Scientist: The target is a UPF0262 family protein from an unclassified Mesorhizobium.

Target sequence: MGKPSMLTLPSRICEVSLEGPFSRNQHVERERALAVDKLVQSSFFNPLGLESGPYRLKLALVDGQLRLNIATHNRVQLANHYLSLSPLWRLLKHYVLTCENYYETMPRASRTELETIEIDRRALHNDAAEWLRNQLATKVIVDGNTACLLFTLIYVSLMRNAPVG

Starting binder: GEKKILKKLIKRLKKTRNKPIDVQETIFELFAKVPLSEESKEAIRKIEYYGVGEPGLVEDLIEKLEKDAEEMEN

All structures and outcomes here are computed predictions, with no experimental check.

What does Q24Y do in the binder's second helix?

Colleague: Predicted affinity increases. Gln24 lies against the target's Trp89 and Leu158, whereas tyrosine contacts Leu61 and Leu158. A broad ring probably covers these hydrophobic side chains better than a polar amide. This variant becomes the baseline.

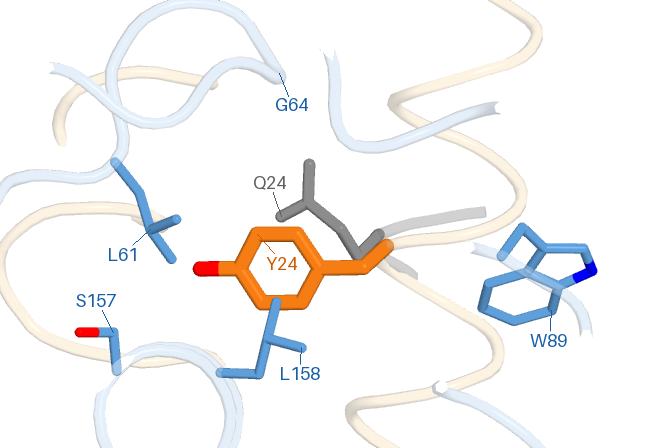
Q24Y near the target's Leu61, Trp89 and Leu158, with the old side chain gray, the new one orange and target residues blue. In every panel, a dashed line is a polar contact in that particular model; only those that persist from model to model count as bonds in the text.

Scientist: What about Y24E/Y49W?

Colleague: Predicted binding is greatly reduced, and the binder cannot be placed reliably. In the baseline, Tyr24 meets the target's leucines, while Tyr49, in the third helix, rests against the target's Gly20 and Pro21. Putting a charge among leucines is a plausible cost, though either change could contribute.

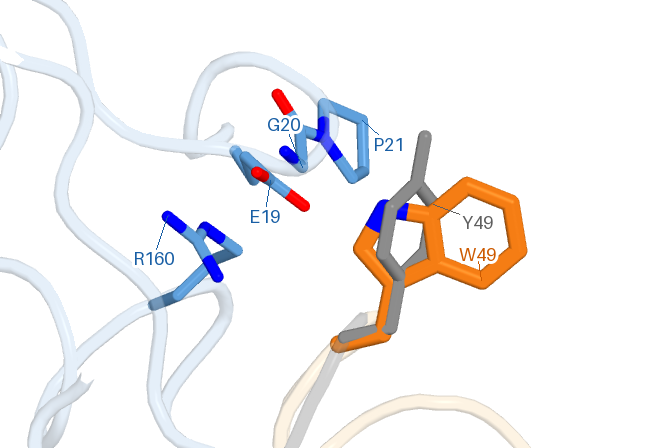
Y49W, overlaid on the baseline pose, near the target's Gly20, Pro21 and Arg160.

Scientist: And N18I/V52W, both in binder loops?

Colleague: The pair is predicted to be harmful. Asn18 and Val52 both touch the target's Pro163. Isoleucine loses that contact, while tryptophan keeps it and adds Ala162. Binder Lys19 gains a salt bridge to the target's Glu100, but binder Pro20 loses contacts and Gly53 loses its backbone hydrogen bond to the target's Asn161. The extra bulk may displace these neighbors.

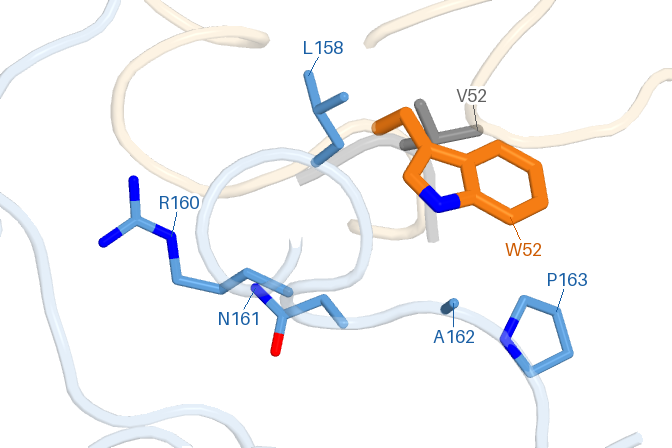
V52W beside the target's Asn161, Ala162 and Pro163.

Scientist: How does E25Y/R45E fare?

Colleague: Predicted affinity decreases sharply, leaving no dependable binding arrangement. The changes remove two salt bridges, from binder Glu25 to target Lys93 and from binder Arg45 to target Asp63. Glutamate at 45 could also repel that aspartate, but the two effects cannot be separated.

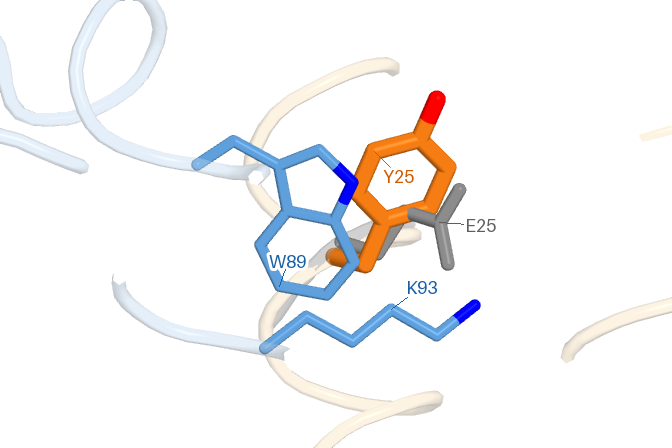
E25Y, overlaid on the baseline pose, beside the target's Trp89 and Lys93.

Scientist: Suppose Y49W comes with another partner, as Y49W/V52A?

Colleague: Predicted binding is reduced. Trp49 retains tyrosine's contacts, including a backbone hydrogen bond to the target's Arg160, and adds Glu19. Ala52 loses valine's contact with the target's Pro163 and only grazes Arg160, which may explain the decline. Since Trp49 can be accommodated here, Glu24 looks the likelier cause of the earlier collapse.

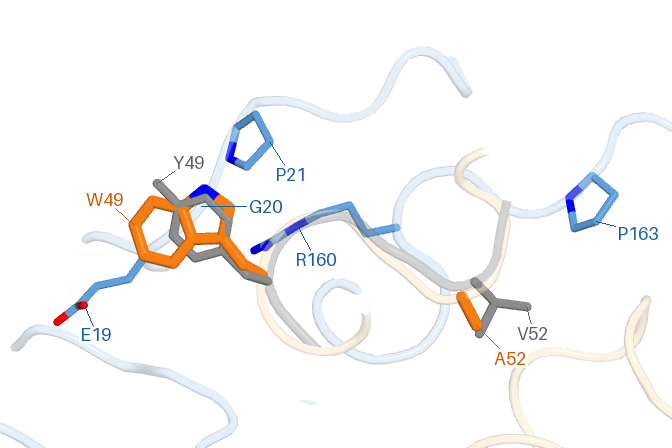
Y49W/V52A with the target's Glu19, Gly20, Pro21, Arg160 and Pro163.

Scientist: What happens with Y24F/G51A?

Colleague: This is predicted to be very harmful. The binder shifts, and Phe24 keeps the target's Leu158 but loses Leu61. Gly51 brushes the target's Arg160, while alanine has no consistent partner, and binder Pro20 and Ile21 also lose contacts. The missing hydroxyl could matter, as could restricting a flexible glycine in the loop.

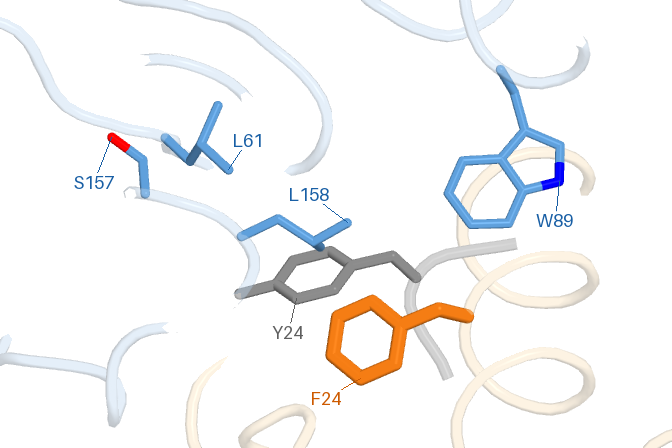
Y24F among the target's Leu61, Trp89, Ser157 and Leu158.

Scientist: And Y24W/I27M, both in the second helix?

Colleague: Predicted binding is essentially unchanged. Trp24 keeps both target leucines, adds Trp89 and hydrogen bonds to the backbone of Leu158. Met27 loses isoleucine's faint contact with the target's Gly64, and binder Ile21 and Phe28 each lose a contact. The site seems to accept a larger ring, but with no net gain, Tyr24 stays.

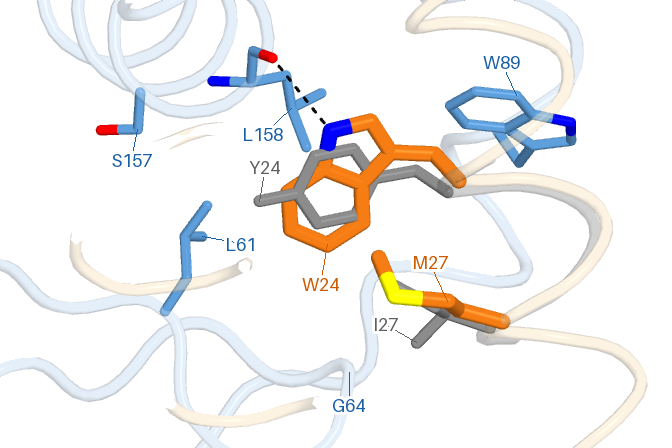
Y24W/I27M with the target's Leu61, Gly64, Trp89 and Leu158.

Scientist: What about Y24L alone?

Colleague: There is a large decrease in predicted affinity. Leucine touches the target's Trp89 and Leu158 but misses Leu61, and binder Pro20, Phe28 and Val52 lose contacts too. Being hydrophobic is evidently insufficient. The reach and flat shape of tyrosine probably help seat the binder.

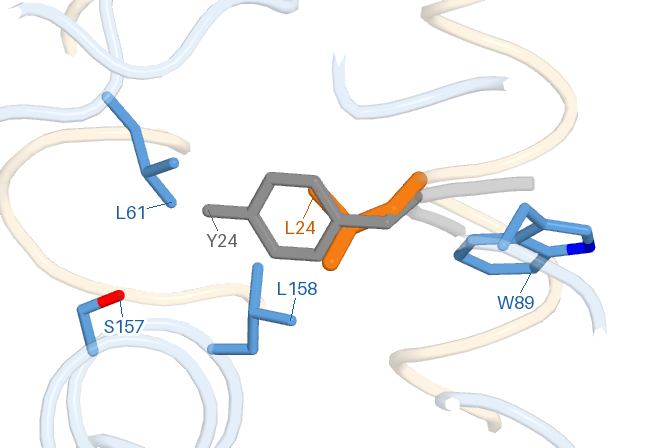
Y24L near the target's Leu61, Trp89 and Leu158.

Scientist: How about P20F, at the start of the second helix?

Colleague: Predicted affinity decreases. Pro20 sits against the target's Met159, Ala162 and Pro163. Phenylalanine gains Val96 and Leu158 but gives up Pro163. Proline's compact, rigid ring may suit the helix start and this surface better, so touching more residues need not help.

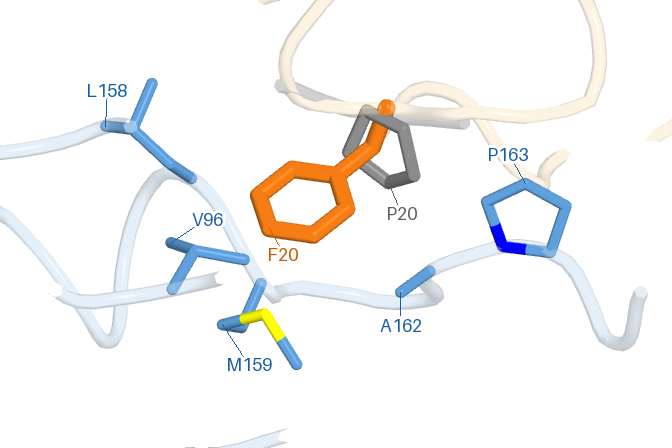
P20F with the target's Val96, Leu158, Met159, Ala162 and Pro163.

Scientist: Farther along that helix, what does F28S/A32K do?

Colleague: Predicted binding is improved. Phe28 contacts the target's Gly64, Leu85, Ser86 and Trp89, and serine keeps only Trp89. Lys32 hydrogen bonds to the target's Ser86, where alanine had no regular contact, and binder Ile21 gains the target's Leu158 and Met159. Less bulk may let the helix settle while lysine reaches a polar partner, although neither change can be credited alone. Both enter the baseline.

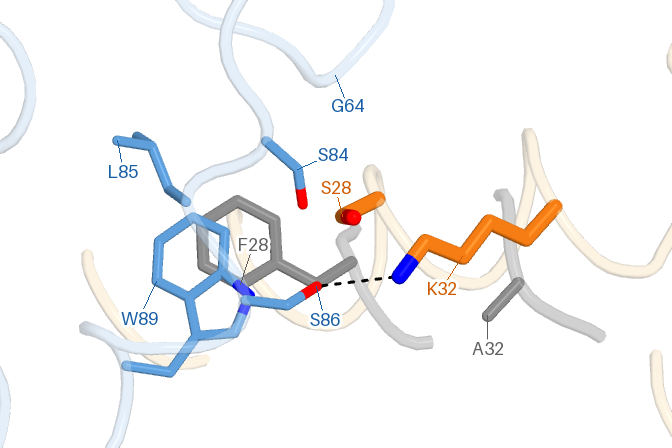
F28S/A32K near the target's Gly64, Leu85, Ser86 and Trp89.

Scientist: What about E54D, in the loop after the third helix?

Colleague: It is predicted to be harmless, with no gain. Aspartate keeps glutamate's salt bridge to the target's Arg24, suggesting that either length can deliver the charge. The baseline keeps Glu54.

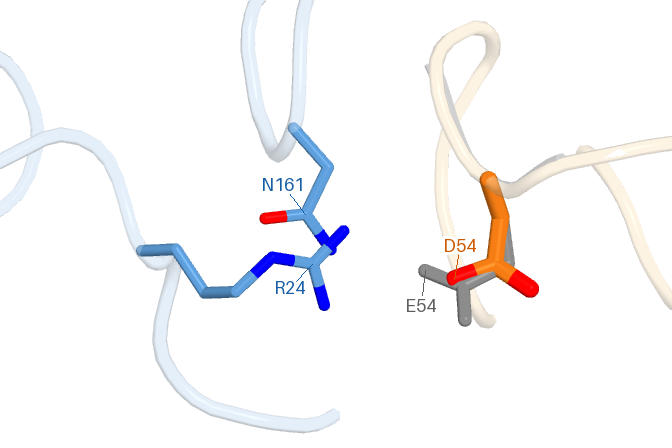
E54D beside the target's Arg24 and Asn161.

Scientist: And Y24K/Y49F?

Colleague: Predicted affinity decreases steeply, and the binder's placement becomes uncertain. Tyr24 in this baseline touches the target's Leu61, Trp89 and Leu158, a hydrophobic setting that probably suits lysine poorly. Phe49 removes only a hydroxyl from the ring by the target's Gly20 and Pro21, though this pair cannot clear it of blame.

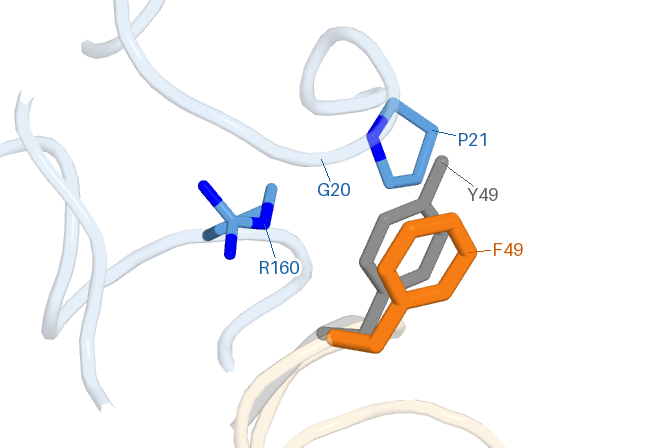
Y49F, overlaid on the baseline pose, near the target's Gly20, Pro21 and Arg160.

Scientist: Then what does N18D/Y49F show?

Colleague: Predicted binding stays about the same. Phe49 preserves the contacts with the target's Gly20 and Pro21, and the hydrogen bond to Arg160, which uses the backbone. Asp18 loses asparagine's contact with the target's Pro163 at no apparent cost. Neither change is kept, but the result points to Lys24 as the previous variant's problem.

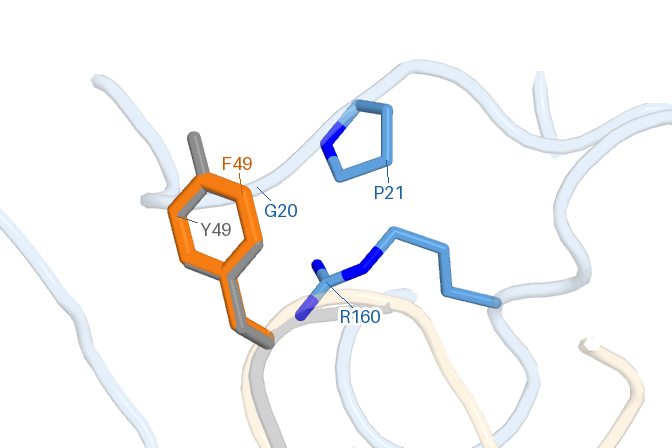
Y49F with the target's Gly20, Pro21 and Arg160.

Scientist: What about N18W?

Colleague: The change is predicted to be neutral. Tryptophan touches the target's Pro163 just as asparagine does and finds no other partner. This loop position seems peripheral, and Asn18 stays.

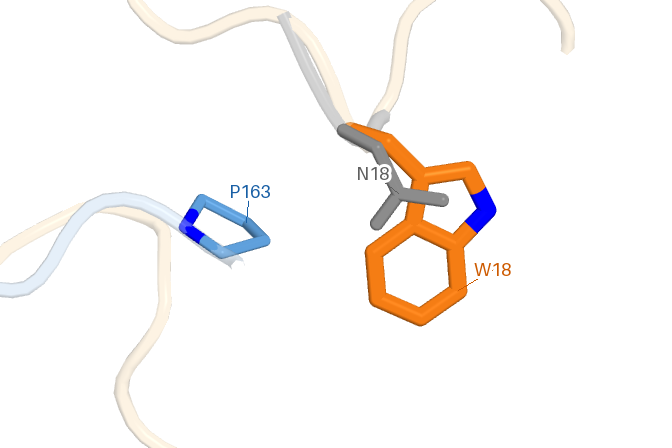
N18W next to the target's Pro163.

Scientist: How does E48N do in the third helix?

Colleague: It is predicted to be severely harmful. Glu48 lies against the target's Leu61 and Val62 and hydrogen bonds to the backbone of Asp63 and Gly64. Asparagine keeps only Leu61, and binder Arg45 loses its salt bridge to Asp63. Glutamate's reach and hydrogen bonds to backbone NH groups apparently outweigh any repulsion from the nearby aspartate.

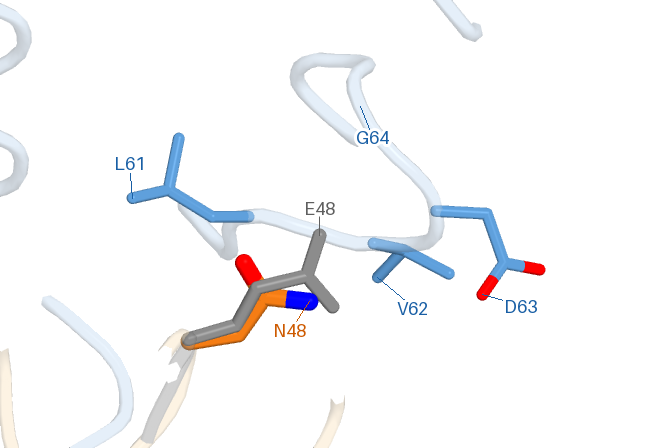
E48N by the target's Leu61, Val62, Asp63 and Gly64.

Scientist: And S28F/F31M, which restores one phenylalanine and replaces another?

Colleague: Predicted binding is reduced. Met31 touches the target's Asp63 as Phe31 does. Phe28 contacts the target's Ser86 instead of serine's partner Trp89, and binder Lys32 loses its hydrogen bond to Ser86. The ring may crowd out the lysine, though methionine could share the blame.

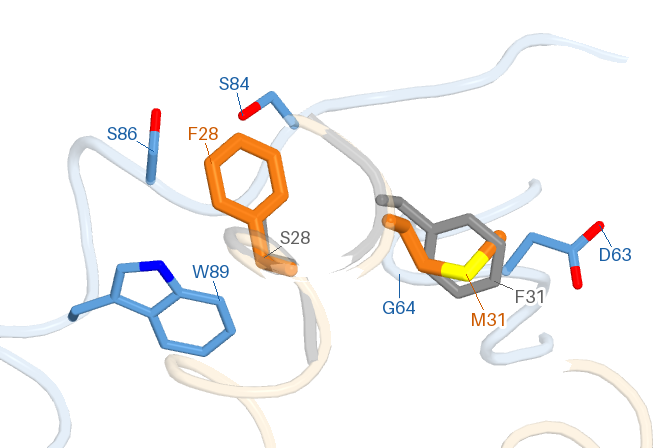
S28F/F31M near the target's Asp63, Ser86 and Trp89.

Scientist: What happens with E54L?

Colleague: Predicted affinity decreases. Leucine cannot form glutamate's salt bridge to the target's Arg24 and makes only glancing contact with Asn161. Since aspartate is tolerated, the negative charge is probably what counts.

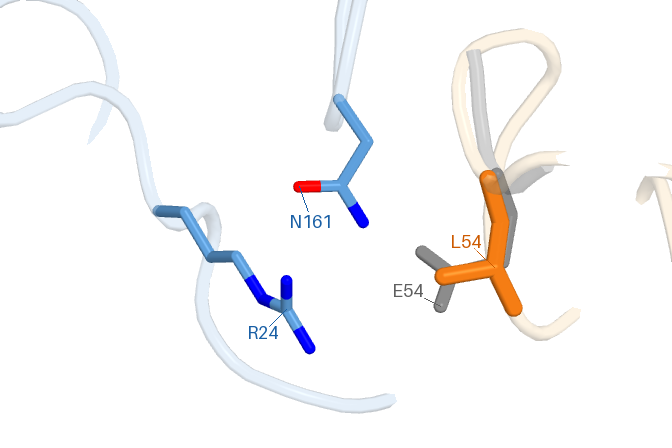
E54L near the target's Arg24 and Asn161.

Scientist: And Y50S, at the end of the third helix?

Colleague: Predicted binding is about unchanged. Serine loses tyrosine's contact with the target's Pro21 but retains the backbone hydrogen bond to Asn161. The ring seems dispensable, though nothing is gained and Tyr50 stays.

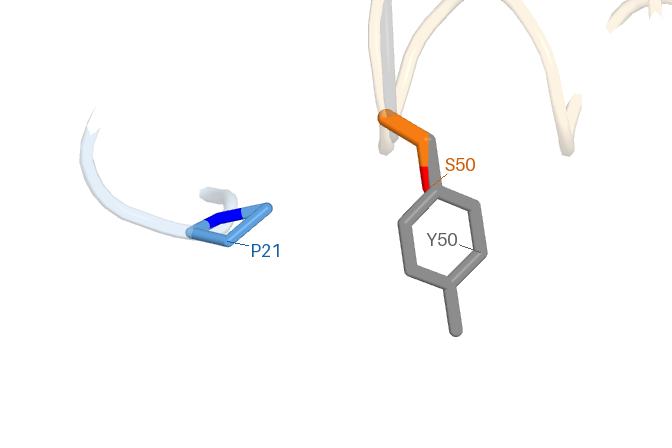
Y50S beside the target's Pro21.

Scientist: What about G1S?

Colleague: It makes no real difference to predicted affinity. Neither residue at the binder's N-terminus has a lasting contact with the target, and Gly1 is retained.

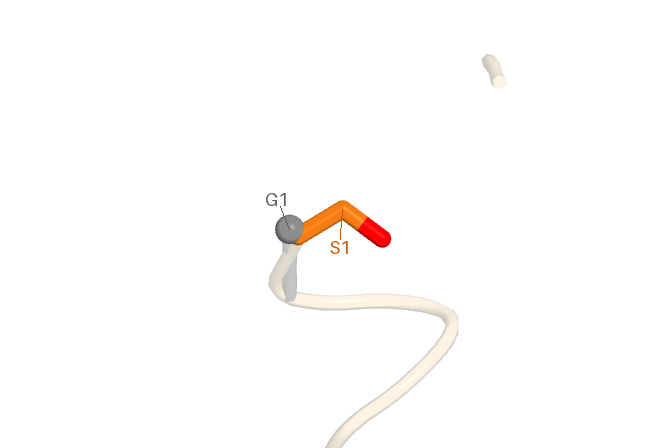
G1S, with no target residue close enough to be drawn.

Scientist: Which design comes out best overall?

Colleague: The one carrying Q24Y/F28S/A32K. Its predicted binding is greatly improved over the start, and its interface is modelled with confidence.

Final binder: GEKKILKKLIKRLKKTRNKPIDVYETISELFKKVPLSEESKEAIRKIEYYGVGEPGLVEDLIEKLEKDAEEMEN

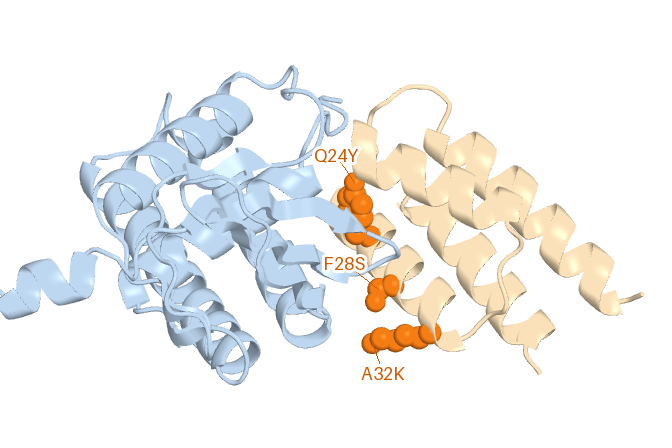
The whole final complex, with the target pale blue, the binder pale orange and the side chains that differ from the start as orange spheres.

Scientist: So what does this target want from a binder?

Colleague: The predictions favor a large aromatic residue at binder position 24, tyrosine or perhaps tryptophan, spanning the target's Leu61, Trp89 and Leu158. Binder Pro20 and Ile21 extend that hydrophobic contact toward the target's Met159. Farther along the helix, a small Ser28 is favored together with a Lys32 that reaches the target's Ser86.

Among polar contacts, they favor binder Glu48 against the backbone of the target's Asp63 and Gly64, and an acidic residue at 54 facing the target's Arg24. The salt bridges from binder Glu25 and Arg45 look worth preserving, though they are only tested together. Binder position 49 accepts tyrosine or phenylalanine, while 1, 18 and 50 show some freedom.

The predictions argue against leucine or a charge at 24, phenylalanine at 20, a short amide at 48 and loss of the charge at 54. Gly51 and Val52 are safest left alone, since every variant altering either has reduced predicted binding, albeit alongside another change.